The target is a bacterial VWFA domain-containing protein.

Target sequence: MDDGAGGVVEQSIKFPVWFEPQSSGGTPMCQAITKAAEELVAWCDSHPNSYPPTVLHITDGESSDGDPENMALQLQQIQTSDGQVLIFNLHVSALEGAAIQFPSSESSLPDSYAKLLFRMSSQLPEHLIRYAQEKGFTVGMESRGFMFNADAVQIVDFFDIGTRASQLR

Starting minibinder sequence: QNIFYFLYDILEKVFKKILKNAKDDPELKKFAKAQLKEIKKAKKKKSPSSEIVIVMSLEEESMEKFFKKIEKLANQ

In silico complex, binder last:
Amino acid sequence: MDDGAGGVVEQSIKFPVWFEPQSSGGTPMCQAITKAAEELVAWCDSHPNSYPPTVLHITDGESSDGDPENMALQLQQIQTSDGQVLIFNLHVSALEGAAIQFPSSESSLPDSYAKLLFRMSSQLPEHLIRYAQEKGFTVGMESRGFMFNADAVQIVDFFDIGTRASQLR
Amino acid sequence: QNIFYFLYDILEKVFKKILKNAKDDPELKKFAKAQLKEIKKAKKKKSPSSEIVIVMSLEEESMEKFFKKIEKLANQ
């Protein structure tokens, strides 16, 4: 069924949020992460010996429905026999300037929403650290799957790296 | 279920563009073809593949800007 809910047109693809109900520019991050976690628990329970999924979460950094940090940490406790679910975050913004890619600490991040997203992000697994280094990124063992201030080029890089976690099976 | 499909059409456009422009780079061509195959498989299923779940929590305006950026890249 199409999801024309909330006045969203066909181009919004069929995800629930985009029936976001408020007139303001809300970003219901808690709802989105909670919905994903519910589906991932069900999926992992049905596939207990598969590699766990990786969540690629794209956001503008401002949750409109509360603080999502605990739910994101709980999502990372969902597991199969081969490990825990990972969540990588892509923060998009209108700011000009360089994107920050795969940071290893909060100290380089410019605002509280970017710092929140960093705390929500999984550390990069070793396979992805090696791949990212081969692609020319500056990453180390503390780097997390997170990009701040991404434009189109960084978005492509984010998906390139994020989808390779699943290909290492 | 709907939460898992929202970028596949855009990703498909991006990798088709990469494939079209991968002149004498056979490894890039191989990578782009593999991604397109996985995207087509994921679009046919009602649930996510075992490997990737894409979640967006963006305001409607931010989502439109995001898709316009990706579509522009795919059309270059």
């Amino acid at each position: 069924m199409d999801d024309g809910a909330g006045g969203v047109v066909e181009q919004s693809i069929k995800f629930p949020v985009w029936f976001e109900p408020q007139s303001s520019g809300g970003t219901p991050m808690c709802q989105a992460i909670t919905k994903a976690a519910e589906e991932l628990v069900a999926w992992c329970d049905s596939h207990p010996n598969s590699y766990p999924p990786t969540v690629l979460h794209i956001t503008d950094g401002e949750s409109s429905d509360g603080d999502p940090e605990n739910m994101a940490l709980q999502l990372q406790q969902i597991q199969t026999s081969d490990g825990q679910v990972l969540i990588f975050n892509l923060h998009v913004s209108a700011l000009e300037g360089a994107a920050i890619q795969f940071p290893s600490s909060e100290s380089s991040l410019p605002d509280s929403y970017a710092k929140l997203l960093f705390r929500m992000s999984s550390q990069l697994p070793e396979h992805l650290i090696r791949y990212a280094q081969e692609k020319g990124f500056t990453v180390g063992m503390e780097s997390r799957g997170f990009m701040f201030n991404a434009d189109a080029v960084q978005i492509v890089d984010f998906f390139d790296i994020g989808t390779r976690a699943s290909q290492l099976r | 279920q709907n939460i898992f499909y929202f970028l596949y059409d855009i990703l498909e456009k991006v990798f088709k563009k990469i494939l079209k422009n991968a002149k004498d780079d056979p490894e890039l061509k191989k990578f782009a073809k593999a991604q397109l195959k996985e995207i087509k498989k994921a679009k046919k299923k009602k649930s996510p593949s075992s490997e990737i779940v894409i979640v967006m929590s963006l305001e409607e305006e931010s989502m439109e800007k995001f898709f316009k950026k990706i579509e522009k890249l795919a059309n270059q």

All structures and outcomes here are computed rather than measured, with each effect judged by comparing predicted interfaces.

What does F4L/F6M/E59A do to the starting binder? F4 and F6 lie in its first helix and E59 in a loop. The start has no reliable placement on the target, so their contacts are unknown.

Result: The changes are predicted to be harmless but bring no gain. The binder still finds no definite position, and the start remains the parent sequence.

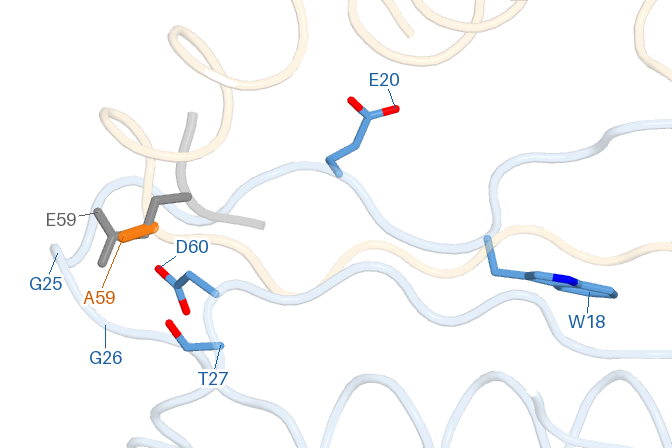
E59A near target E20, G26 and D60, with old side chains in gray, new ones in orange and target residues in blue. Here and below, any dashes link polar atoms that lie close in one sampled model; the text counts only contacts that most of the models share.

How does S49A/E51G/I54V fare? Binder S49 and E51 sit in the loop before its strand, and I54 within the strand, all without known partners.

Result: Predicted affinity increases, and this becomes the parent sequence. The binder now settles with its strand along target T54 to I58. Its G51 forms a backbone hydrogen bond with target T54, V54 brushes target L56, I58 and F159, and A49 has no lasting contact. A flexible glycine may help the strands pair, though its effect is not isolated.

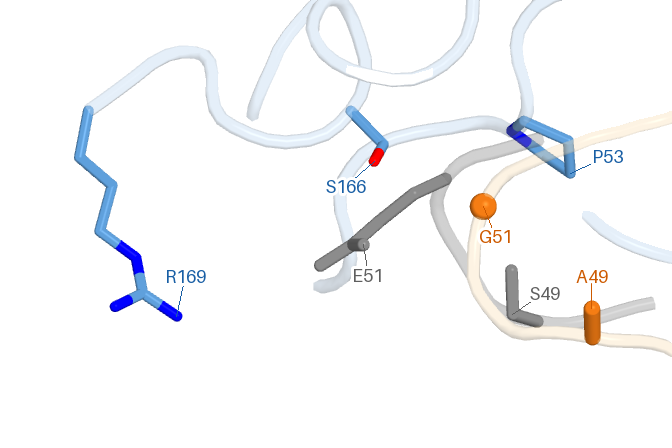
E51G and S49A with target P53, S166 and R169.

What happens with I18Y/E60S/I70A? Binder I18, in the first helix, rests against target V156 and D160. In the third helix, E60 grazes target Q22 and I70 meets target I155.

Result: The design is predicted to diminish binding, and its placement becomes uncertain. Tyrosine may be too bulky at 18, while alanine at 70 probably gives up nonpolar contact.

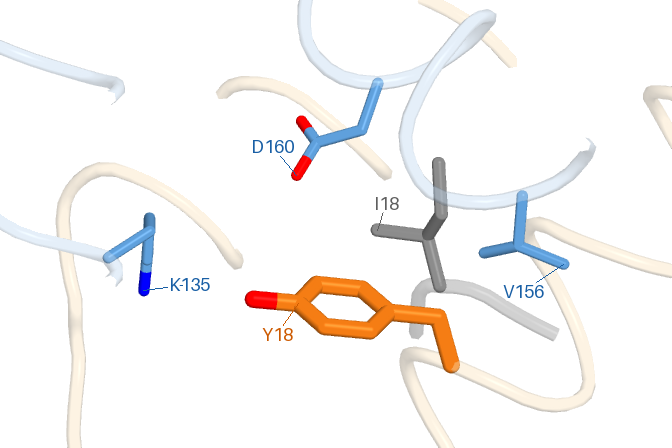
I18Y, overlaid on the parent's pose, with target K135, V156 and D160.

What about Q1N/V55W/L58H? Binder Q1 skims target S23. Its strand residue V55 touches target A32, V55 and H57 and bonds to the backbone of target L56 and I58. Its loop residue L58 lies against target I58, T59 and D60.

Result: Predicted affinity decreases sharply, and no dependable pose remains. Tryptophan could crowd the paired strands, and histidine makes a nonpolar contact more polar.

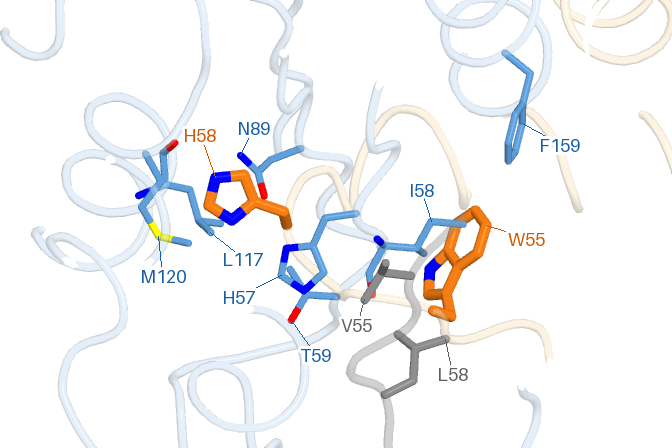
V55W and L58H, overlaid on the parent's pose, with target H57, I58 and T59.

How does E59M/F66V/F67M compare with the parent? Binder E59 touches target G26 and hydrogen-bonds through its backbone to target D60, whose negative charge is close to its own. In the third helix, F66 covers target I58, V92 and I155, while F67 has no regular partner.

Result: These changes are predicted to be harmful, leaving the binder without a clear position. Removing the charge at 59 is not enough here, perhaps because valine at 66 covers much less hydrophobic surface.

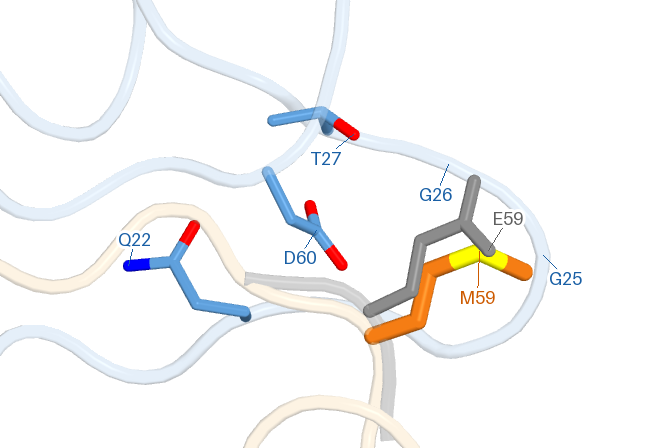
E59M with target G25, G26, T27 and D60.

What follows from K46I/V54T/E59I? Binder K46 is a loop residue with no consistent contact, V54 lightly meets target L56, I58 and F159, and E59 sits by target G26 and D60.

Result: The design is predicted to diminish binding greatly and cannot be placed reliably. Threonine matches valine in size but brings a hydroxyl into oily surroundings, a plausible cost alongside the other changes.

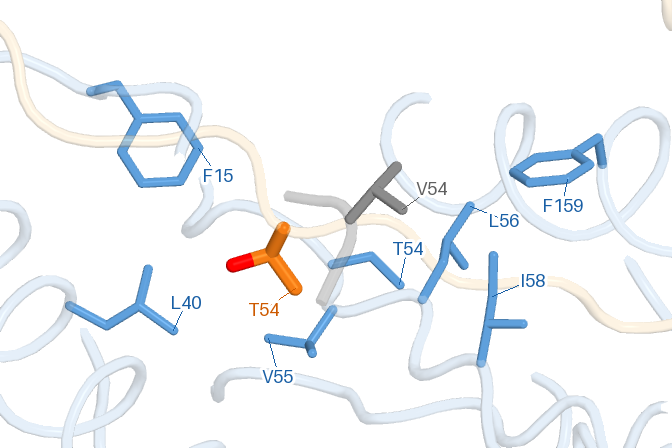
V54T, overlaid on the parent's pose, with target L56, I58 and F159.

What is the effect of E38K/V55I/E59T? Binder E38, in the second helix, has no stable contact. Its V55 faces target A32, V55 and H57, and E59 lies near the like-charged target D60.

Result: This set is predicted to boost binding and becomes the parent sequence. Binder I55 keeps its backbone bonds and also reaches target I33 and A36, suggesting room for a little more bulk, though probably not tryptophan. T59 replaces repulsion with a hydrogen bond to target D60, which the methionine and isoleucine side chains could not offer. K38 just reaches target Q167. The pose shifts, losing contacts with target F15 and V17.

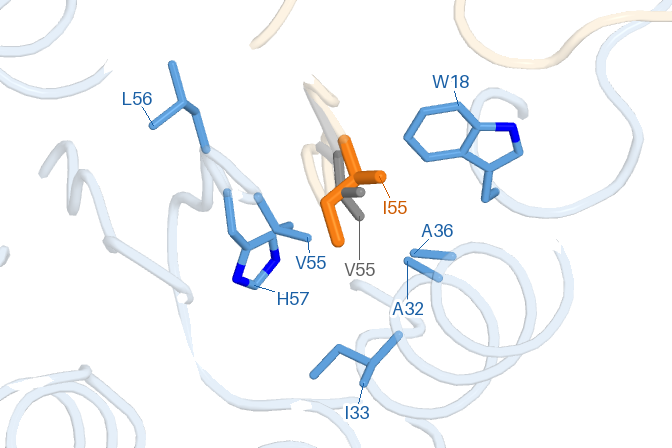
V55I with target A32, I33, A36, V55 and H57.

How does the binder respond to F4I/F31L/S57Y? Its F4 leans on target E39, and F31, in the second helix, on target R164. Its strand residue S57 nestles among target T27, M29 and H57, hydrogen-bonding to target H57, I58 and T59.

Result: Predicted affinity decreases steeply, with no trustworthy pose. Tyrosine may not fit the space around serine, although the two lost phenylalanines could also matter.

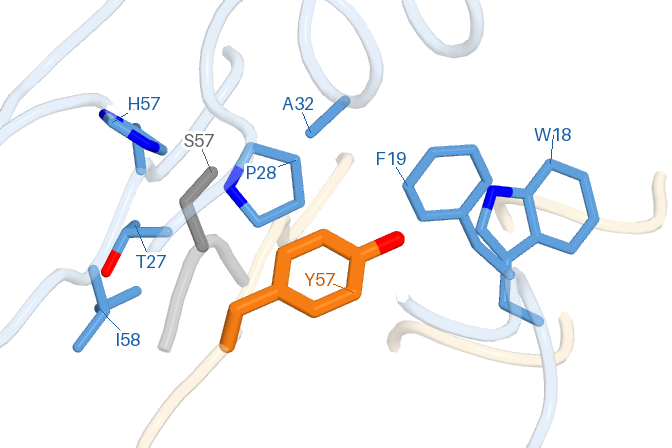
S57Y with target W18, T27, P28 and H57.

What does I18F/V53S/F66L bring? Binder I18 contacts target V156 and D160, and F66 contacts target I58 and I155. Binder V53 touches target V55 and pairs with the backbone of target T54 and L56.

Result: The combination is predicted to be very harmful, and the placement is lost. Serine favors a strand less than valine does, which could loosen the pairing. An aromatic at 18 and a smaller residue at 66 each accompany a loss again, but neither is tested alone.

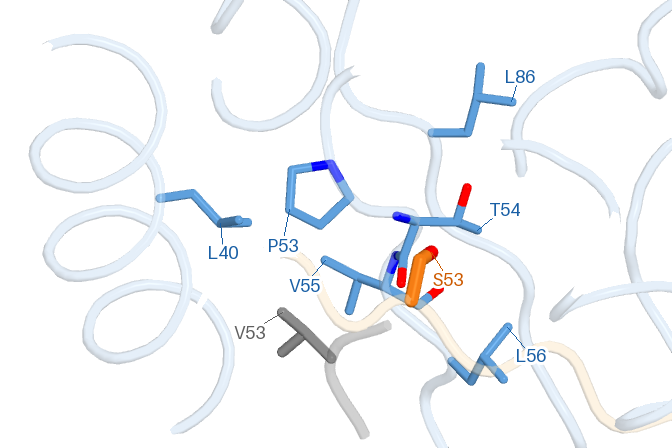
V53S, overlaid on the parent's pose, with target T54, V55 and L56.

Where does F4H/F31S/S62H lead? Binder F4 and F31 rest on target E39 and R164 respectively, and S62, in the third helix, hydrogen-bonds to target D60.

Result: Predicted affinity decreases. Binder H4 now meets target W18, S31 hydrogen-bonds to target R164, H62 keeps the bond to target D60, and F66 gains target F159. These contacts do not explain the decline.

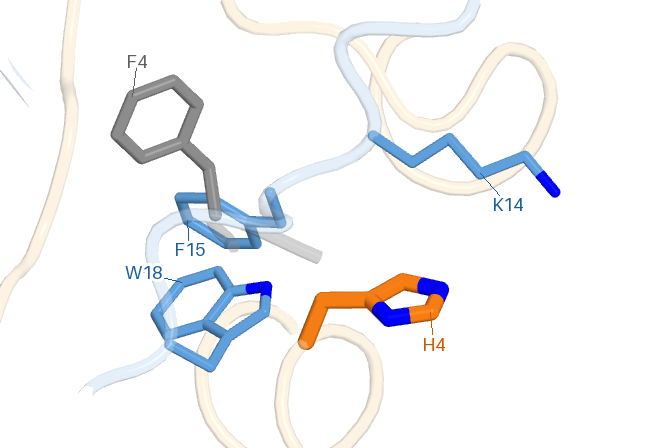
F4H, with the old binder overlaid on the new pose, near target K14, F15 and W18.

What comes of F6E/F31L/I52L? Binder F6 has no persistent partner, F31 touches target R164, and I52, in the strand, touches target T163.

Result: The design is predicted to diminish binding severely and has no settled pose. Leucine lacks the branching next to the backbone that suits isoleucine to a strand. F31L, also present in an earlier large loss, is another suspect.

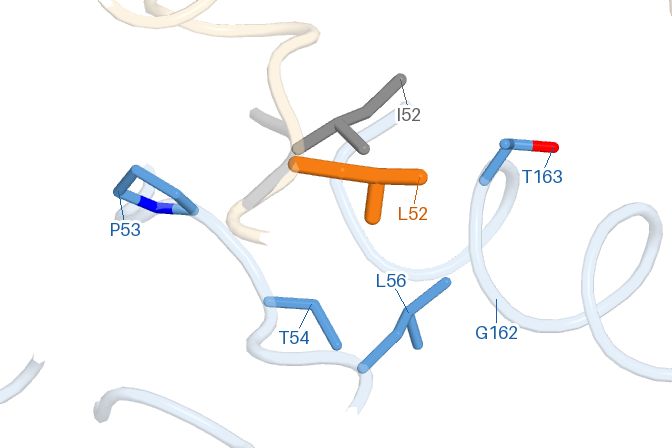
I52L with target T54, L56 and T163.

How does A42I/S57N/E60L perform? Binder A42, in the second helix, and E60 have no sustained target contacts. Binder S57 lies against target T27, M29 and H57.

Result: Predicted affinity increases greatly, making this the parent sequence. Binder N57 keeps hydrogen bonds to target H57 and I58 and fits against target W18, T27 and P28. L60 reaches target F19 and Q22, while I42 stays clear of the target. A compact polar residue at 57 and a nonpolar one at 60 seem to suit this surface, though the credit cannot be divided. The pose also shifts: binder I3 and F4 engage target V156, F159 and D160, while binder L11, V14 and F15 leave target F159 and T163.

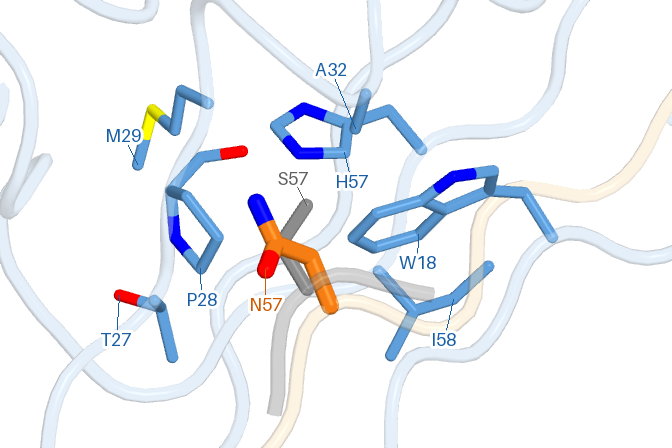
S57N with target W18, T27, P28 and H57.

What does K45R/P48E/S62Q do? Binder loop residues K45 and P48 have no fixed partners, and S62 hydrogen-bonds to target D60.

Result: The changes are predicted to be strongly harmful. Binder R45 gains a salt bridge with target D160 and hydrogen bonds to target T163 and Q167, but approaches the positive target R164. E48 makes no lasting contact, and Q62 loses the bond to target D60. The pose moves, taking binder I3 and F4 off their partners, which may outweigh the new bonds.

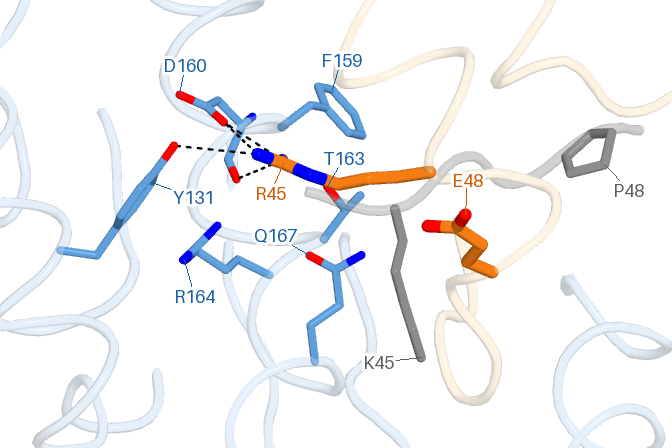
K45R and P48E, with the old binder overlaid on the new pose, near target D160, T163, R164 and Q167.

And V14T/K41R/K45R? Binder V14, in the first helix, sits against target F19, while K41 and K45 have no regular contacts.

Result: Predicted affinity decreases markedly. Binder T14 and R41 hold no contact, and R45 only grazes target Q167. In the shifted pose, binder I3 and F6 leave target F159, and binder K17 loses its bond to target F19. A more polar residue at 14 may unseat the helix, though K45R is shared with the previous loss.

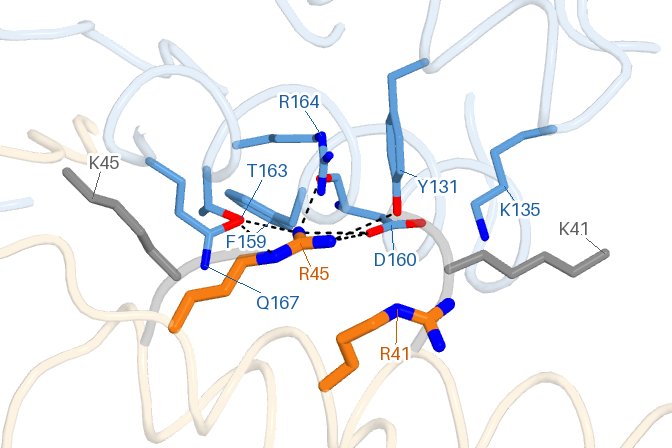
K45R and K41R, with the old binder overlaid on the new pose, near target D160, R164 and Q167.

What happens with F6E/K17I/I52L? Binder F6 now lies against target F15, F159 and T163. Binder K17 touches target F19 and hydrogen-bonds to its backbone, and I52 meets target L56 and T163.

Result: The design is predicted to diminish binding heavily, and its position becomes undefined. Glutamate brings charge to an aromatic patch, and isoleucine cannot make lysine's side-chain hydrogen bond. F6E and I52L accompany a large loss in both poses, but are never separated.

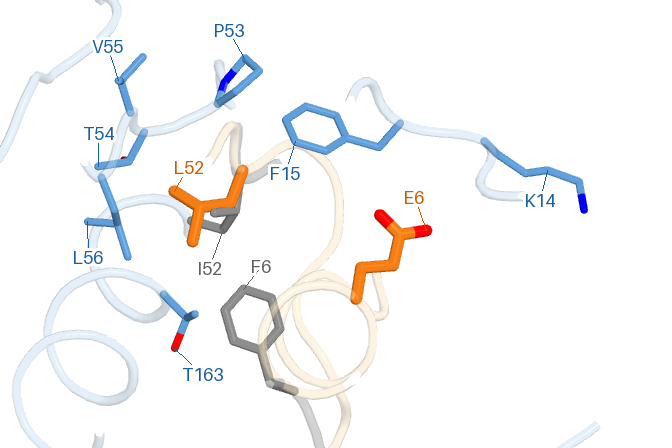
I52L and F6E with target F15, L56 and T163.

The best design overall is the one made by A42I/S57N/E60L, which also carries S49A/E51G/I54V and E38K/V55I/E59T. Its interface is confidently modelled, and its predicted binding is far better than the start's.

Final sequence: QNIFYFLYDILEKVFKKILKNAKDDPELKKFAKAQLKKIKKIKKKKSPASGIVVIMNLTLESMEKFFKKIEKLANQ

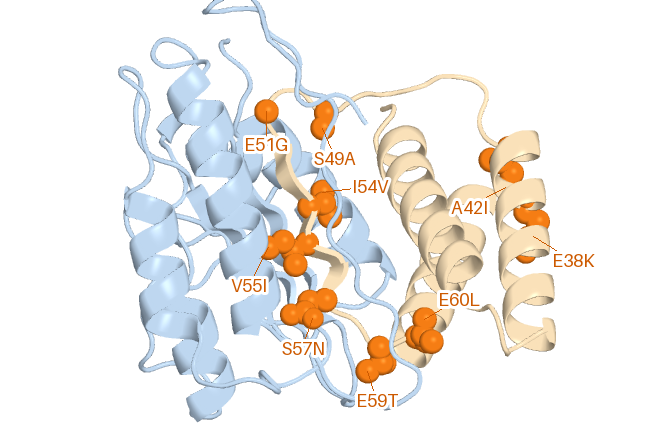
The final complex, with the target in pale blue, the binder in pale orange and changed side chains as orange spheres.

For this target, the predictions favor a binder strand whose backbone pairs with target T54 to I58 on one side and target P16 and W18 on the other. They favor valine or isoleucine at binder positions 52 to 55, with glycine at 51. Position 57 appears to suit a compact hydrogen-bonding side chain beside target H57, and 59 and 62 suit small hydroxyl-bearing ones beside target D60.

Nonpolar helix faces complete the modelled interface. Binder I3, F6, L7 and I10 cover target F159; binder V14, I18, L60 and M63 surround target F19, whose backbone bonds to binder K17; and binder F66, I70 and L73 meet the target helix from A152 to V156.

Since changes always come in groups, the cautions are inferences. The predictions disfavor large aromatics at binder positions 18, 55 and 57, polar residues at 6, 14, 53 and 54, smaller side chains at 66 and 70, and new salt bridges that come at the cost of hydrophobic contacts.